The starting design is a nanobody against a putative adenylyltransferase from Effusibacillus consociatus, and it lies across the target's strands and neighboring helices and loops. All structures and binding effects here come from computation, not measurement.

Starting design: QVQLVESGGGLVQPGGRLRLSCAASGFTSSIHFAQWYRQSPGTERELVAAIFFAGSPTDYGDSVKGRFTISRDNAKTTVYLEMNSLKPEDTATYYCSARAGGKFYWGRGTQVTVSS

Target: MSVQNNRQSFLGESLDDVLENCLIGIVGLGGGGSQIVQQLAHIGFKHYVLYDYDEIEDTNLNRLVGATKLDVELRLSKMIIAVRLIRGLVPDAVITKVNRRWQEEPDYLKPCDIIFGCLDGYQNRAELEAYTRRSLIPYIDIGMDVKKVDNEPPRMSGQVMQAFRGFPV

Folding the sequences together gives this model.
Amino acid sequence: MSVQNNRQSFLGESLDDVLENCLIGIVGLGGGGSQIVQQLAHIGFKHYVLYDYDEIEDTNLNRLVGATKLDVELRLSKMIIAVRLIRGLVPDAVITKVNRRWQEEPDYLKPCDIIFGCLDGYQNRAELEAYTRRSLIPYIDIGMDVKKVDNEPPRMSGQVMQAFRGFPV
Amino acid sequence: QVQLVESGGGLVQPGGRLRLSCAASGFTSSIHFAQWYRQSPGTERELVAAIFFAGSPTDYGDSVKGRFTISRDNAKTTVYLEMNSLKPEDTATYYCSARAGGKFYWGRGTQVTVSS
């Protein structure tokens, strides 16, 4: 339905431009990372740079969005699971897959409009935050305490919306 | 003036091959990655391929995977799309896009027609 006073029509057109042109970096595809990937893809973002080098394990099944028992049996990477999740929602998504630690290949982060940090460990999170601050790239730390939440996923929707509140239109 | 100019399109028979080129000029910032999209009349735009200039990670649309190959030259001024085993369904306008300086730039497209 078109907005008669242009406001929602412009917001829709502006949203479509943001979704089409925003390049999102996601560092870590564990519990927090898989949640953010699902939310961003559900909104319709098209361009992703993903960092993760781990395979899925039995201990991940309850926390990793989109993961299955078969994935564990096949020893699929967390990257493959995240790509499958994105492509299921945004078939024409462009996904740059970096199967290494971000410290080894940080150059893929440079062109990102925003970076979501979904790493475990305080030091890893602090290093990434420092890098993004030096590079003047907007950064959101999703947190790594997902396993402290008893069988409930972390609440990611508010953080995602906050990240894009000041995004140029 | 920043420009992306596609070339190499044309008419080809099913099973044939083409090589598309996307020449970049006028860029003052480094190009970080490039991509090809295509659009047929009456359809949504579809991802064909993408490449990051650092390293070489690539991504492909499901409909072209295994048949198309994206690459770039060492000078980072031209992006290629090698198209093999072409099908009538590959008929479309092919657009090159590149990311530099925090922006996406688009070319005007080149027509590929696969027909007997």

Numbering is sequential along each chain, not by an antibody scheme. In the binder's CDR2, F52, A54 and P57 gather around target Y108, while D59 pairs with target R87 and K97. CDR1 meets target H47 and P111, CDR3 reaches target N21 and D113, and the framework covers target V94. Each trial edits the incumbent, the best binder so far, and is judged against it.

Trial 1. Binder A54 rests on target Y108 and makes a backbone hydrogen bond to it. What does A54V do?

Result: The edit is predicted to be neutral and is not kept. Valine only grazes target D107 and Y108, so its extra bulk seems to add nothing.

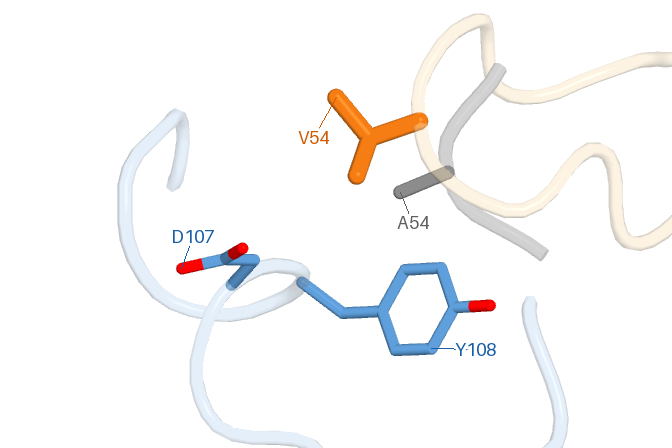
A54V beside target D107 and Y108, with the old side chain gray, the new one orange and target residues blue. Dashes in these pictures mark polar contacts in a single prediction; the text counts only contacts that most of the models share.

Trial 2. Binder F52 contacts target V49, T96, Y108 and P111, and D59 forms salt bridges with target R87 and K97. How does F52Y+D59E fare?

Result: The calculation disfavors the pair. No reliable pose emerges, so contacts cannot explain why these conservative edits lose.

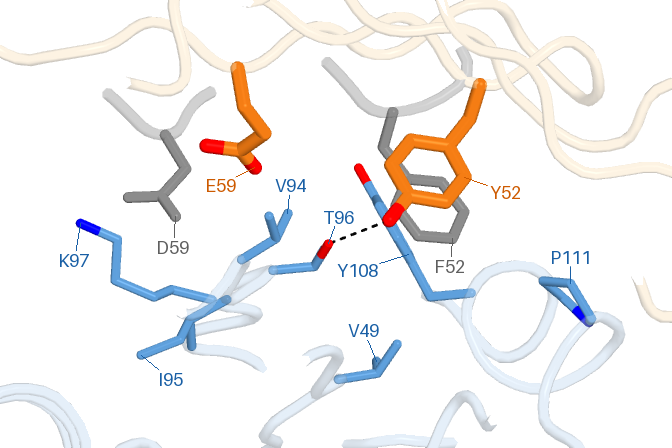
F52Y+D59E near target V49, T96, K97, Y108 and P111.

Trial 3. Binder A50 grazes target V94, F52 lies against target Y108, R99 pairs with target D113, and F104 contacts target N21 and H47. What follows from A50L+F52Y+R99K+F104V?

Result: The set is predicted to be strongly deleterious. The pose is uncertain, and no single edit can be blamed.

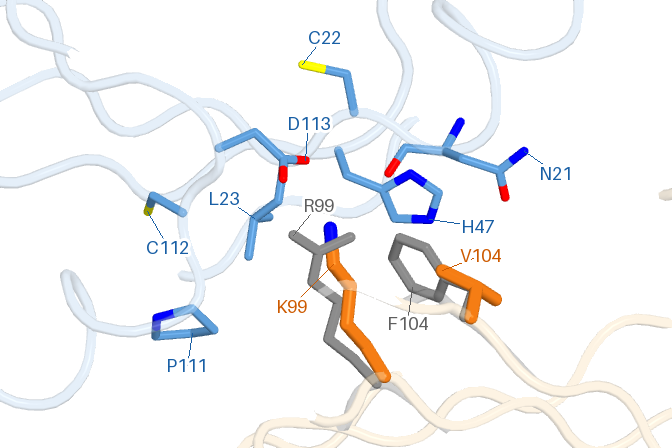
R99K+F104V, laid onto the earlier pose, near target N21, H47 and D113.

Trial 4. Binder G102 only brushes target D113. What happens with G102S?

Result: The edit is favored, and the variant becomes the incumbent. Serine hydrogen-bonds to target D113, and offering that carboxylate a donor probably explains the gain.

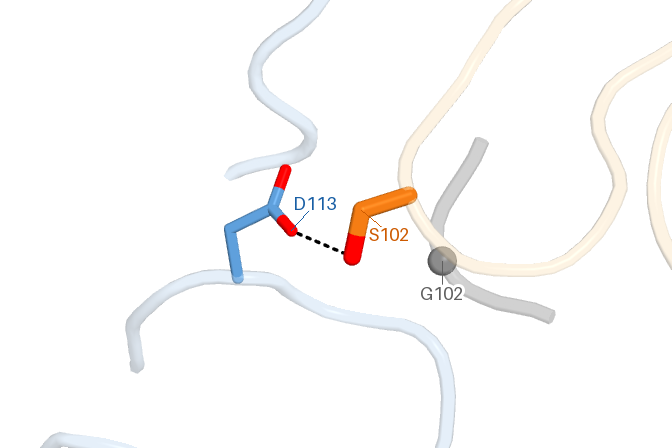
G102S beside target D113.

Trial 5. Binder F52 contacts target T96, Y108 and P111, R99 and S102 engage target D113, and K103 has no lasting partner. What about F52M+R99K+S102R+K103R?

Result: Predicted to be beneficial, all four edits are carried forward. M52 still meets target T96 and P111, K99 keeps the salt bridge to target D113, and R102 gives up serine's hydrogen bond. R103 rests on target V169 and hydrogen-bonds to its backbone. That added reach may help, though no edit is isolated.

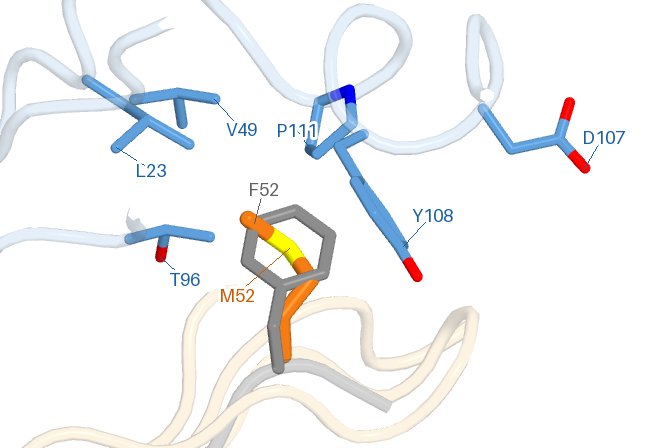
F52M among target T96, Y108 and P111.

Trial 6. Binder F104 lies against target N21 and H47, with a backbone hydrogen bond to the former. How does F104V compare?

Result: It is disfavored. The backbone bond survives, but the packing goes, as does binder Q35's hydrogen bond to target H47. Valine is probably too small to replace the ring.

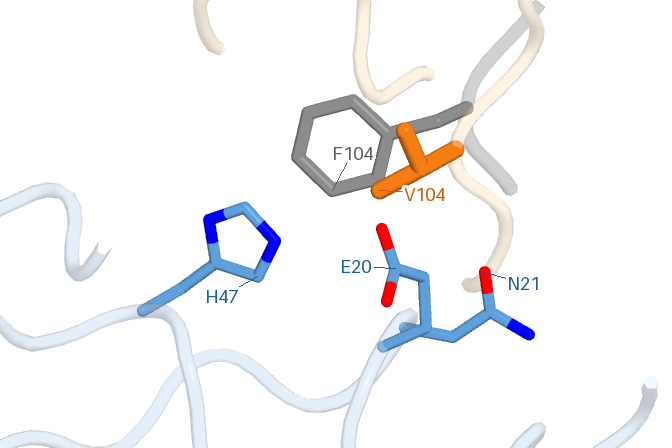
F104V beside target E20, N21 and H47.

Trial 7. Binder T58 brushes target K97, and F104 still covers target N21 and H47. What does T58G+F104L do?

Result: The calculation strongly disfavors it. G58 has no stable contact, and L104 merely skims target E20 and N21. Losing the ring again seems costly, and glycine may also loosen CDR2.

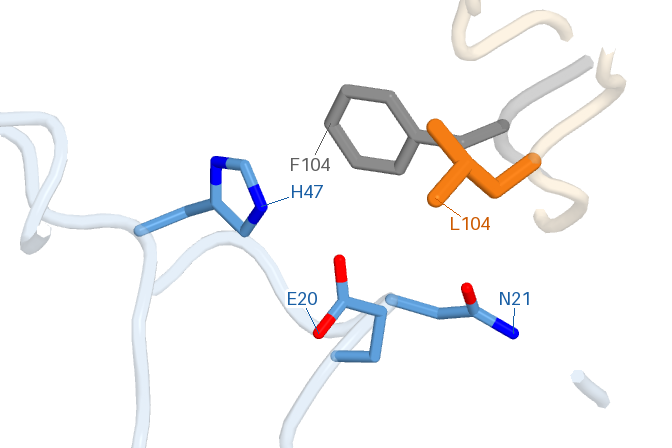
F104L beside target E20, N21 and H47.

Trial 8. Binder F33 contacts target H47 and V94, A54 meets target Y108, and R103 holds target V169. How does F33R+A54N+R103G fare?

Result: It is predicted to be strongly deleterious and yields no dependable pose. A charge beside nonpolar target V94 could be costly, but there are no contacts to confirm this.

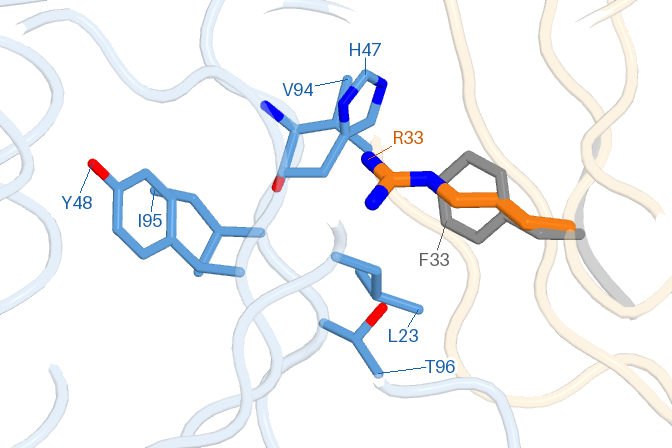
F33R, laid onto the earlier pose, near target L23, H47 and V94.

Trial 9. Binder H32 rests on target P111, while S56 has no consistent partner. What comes of H32S+S56G?

Result: The pair is favored and joins the incumbent. S32 still meets target P111, G56 grazes target Y108, and binder F33 loses contact with target H47. These contacts do not explain the gain.

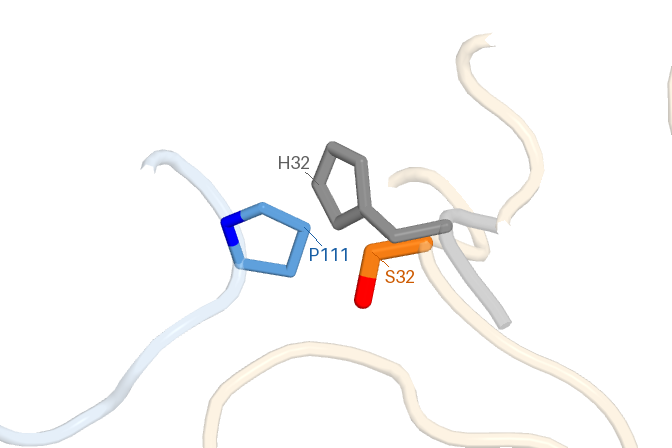
H32S beside target P111.

Trial 10. Binder F33 contacts target V94, A54 meets target Y108, and P57 lies on target T96 and Y108. What is the effect of F33L+A54K+P57L?

Result: The trio is predicted to be beneficial and is kept. L33 stays on target V94, K54 forms a salt bridge with target D107, and L57 adds target V98 to proline's contacts. Charge pairing and broader nonpolar packing may both contribute.

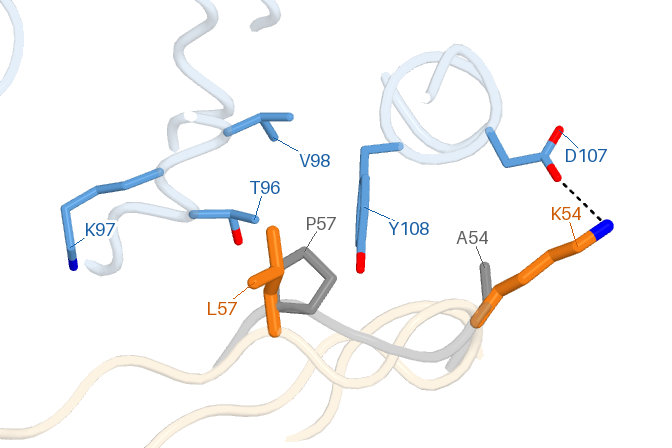
A54K+P57L near target T96, V98, D107 and Y108.

Trial 11. Binder K54 pairs with target D107, G55 makes a backbone hydrogen bond to target Y108, D59 bridges target R87 and K97, and F104 covers target N21 and H47. What about K54Y+G55S+D59E+F104Q?

Result: The set is strongly disfavored, with no trustworthy pose. Disturbing several anchors together is a plausible cause, but their shares cannot be separated.

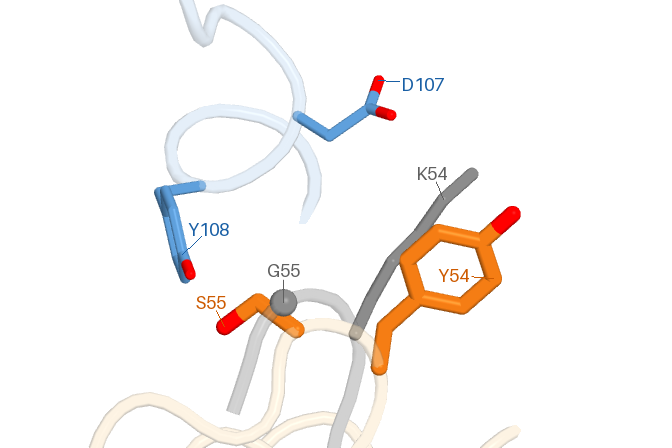
K54Y+G55S, laid onto the earlier pose, beside target D107 and Y108.

Trial 12. Binder S32 touches target P111, A50 meets target V94, and L57 spans target T96, V98 and Y108. How does S32E+A50N+L57F compare?

Result: A strongly deleterious effect is predicted. E32 and N50 keep the same partners, but F57 misses target V98, and binder Y37 loses its hold on target D92. Larger polar groups may suit these nonpolar partners poorly, and the ring may fit less well than leucine.

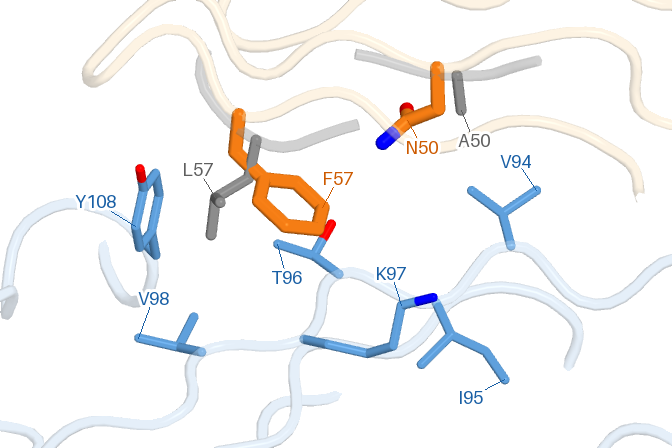
A50N+L57F near target V94, T96, V98 and Y108.

Trial 13. Binder L57 spans target T96, V98 and Y108, while D59 engages target R87, K97 and the I95 backbone. What happens with L57I+D59N?

Result: The calculation strongly disfavors the pair. The pose shifts, I57 lies on target D107 and Y108, and N59 makes only a hydrogen bond to the target K97 backbone. Removing the charge, and with it the salt bridges, probably releases an anchor, though isoleucine's shape may contribute.

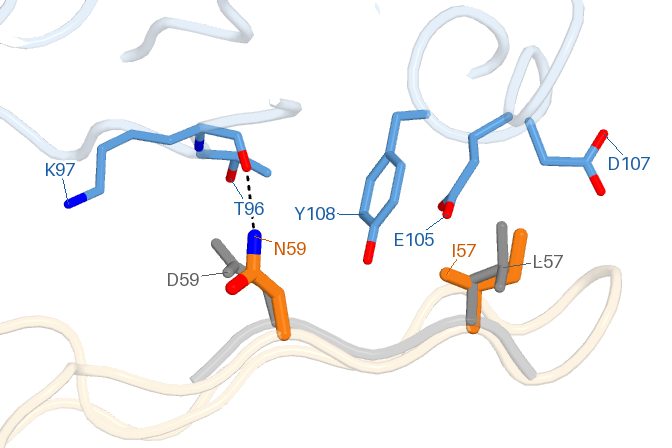
L57I+D59N near target K97, D107 and Y108, with the old binder laid onto the new pose.

Trial 14. Binder R103 rests on target V169. What does R103L do?

Result: It is predicted to be neutral, so arginine stays. Leucine settles against target N21 instead, suggesting that one contact substitutes for another and the charge is dispensable here.

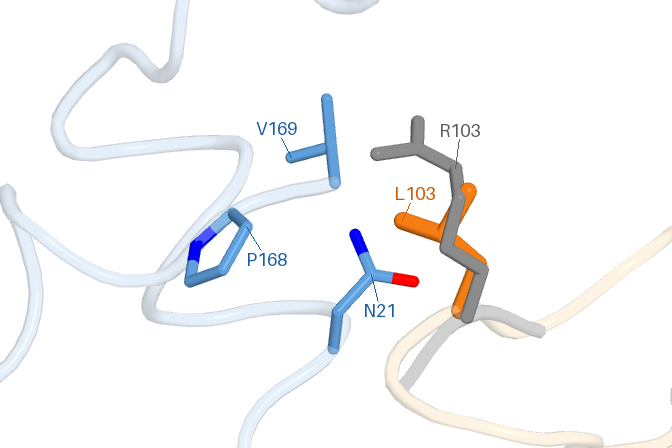
R103L near target N21, P168 and V169.

Trial 15. Binder S32 meets target P111, G56 brushes target Y108, R102 lies on target F167 and P168, and F104 covers target N21 and H47. How does S32E+G56Y+R102I+F104I fare?

Result: The combination is strongly disfavored. Without a reliable pose the cause is unclear, although every variant that replaces F104 loses ground.

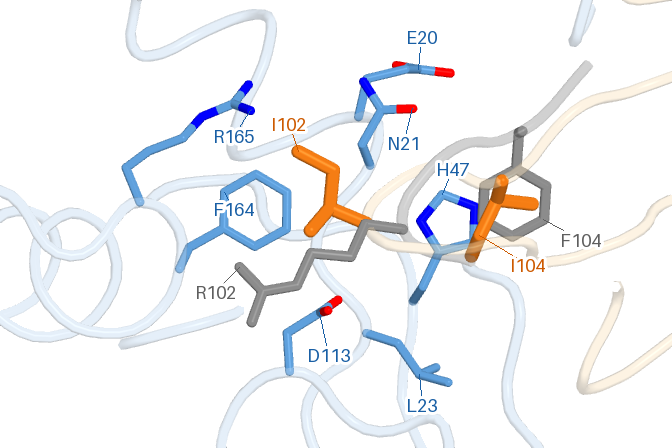
R102I+F104I, laid onto the earlier pose, near target N21, H47 and D113.

The best design overall comes from trial 10 and is predicted to be far better than the start. It carries H32S+F33L+F52M+A54K+S56G+P57L+R99K+G102R+K103R, and its interface is modelled with confidence.

Final design: QVQLVESGGGLVQPGGRLRLSCAASGFTSSISLAQWYRQSPGTERELVAAIMFKGGLTDYGDSVKGRFTISRDNAKTTVYLEMNSLKPEDTATYYCSAKAGRRFYWGRGTQVTVSS

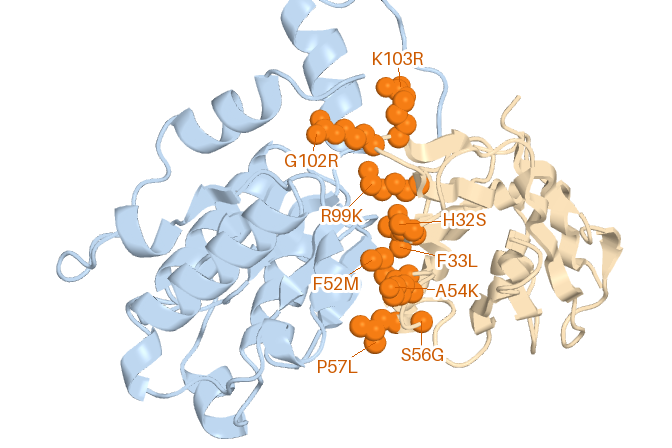
The final complex, with the target pale blue, the binder pale orange and side chains that differ from the start as orange spheres.

Against this target, the predictions favor nonpolar packing flanked by matched charges. Binder position 104 prefers phenylalanine against target N21 and H47, a preference supported by a single edit. Binder L33, A50, M52 and L57 cover target V94, T96, V98, Y108 and P111. The favored charges are aspartate at binder 59 for target R87 and K97, lysine at 54 for target D107, and a positive residue at 99 for target D113, though these choices rest on grouped edits. Small residues suit binder 32 and 56, while 103 accepts arginine or leucine. At 102, serine helps on its own, and the final arginine lies on target F167 and P168. The predictions argue against smaller aliphatic residues at binder 104 and, less certainly, against neutralizing or lengthening D59, putting charge at 32 or 33, enlarging A50, or reshaping L57.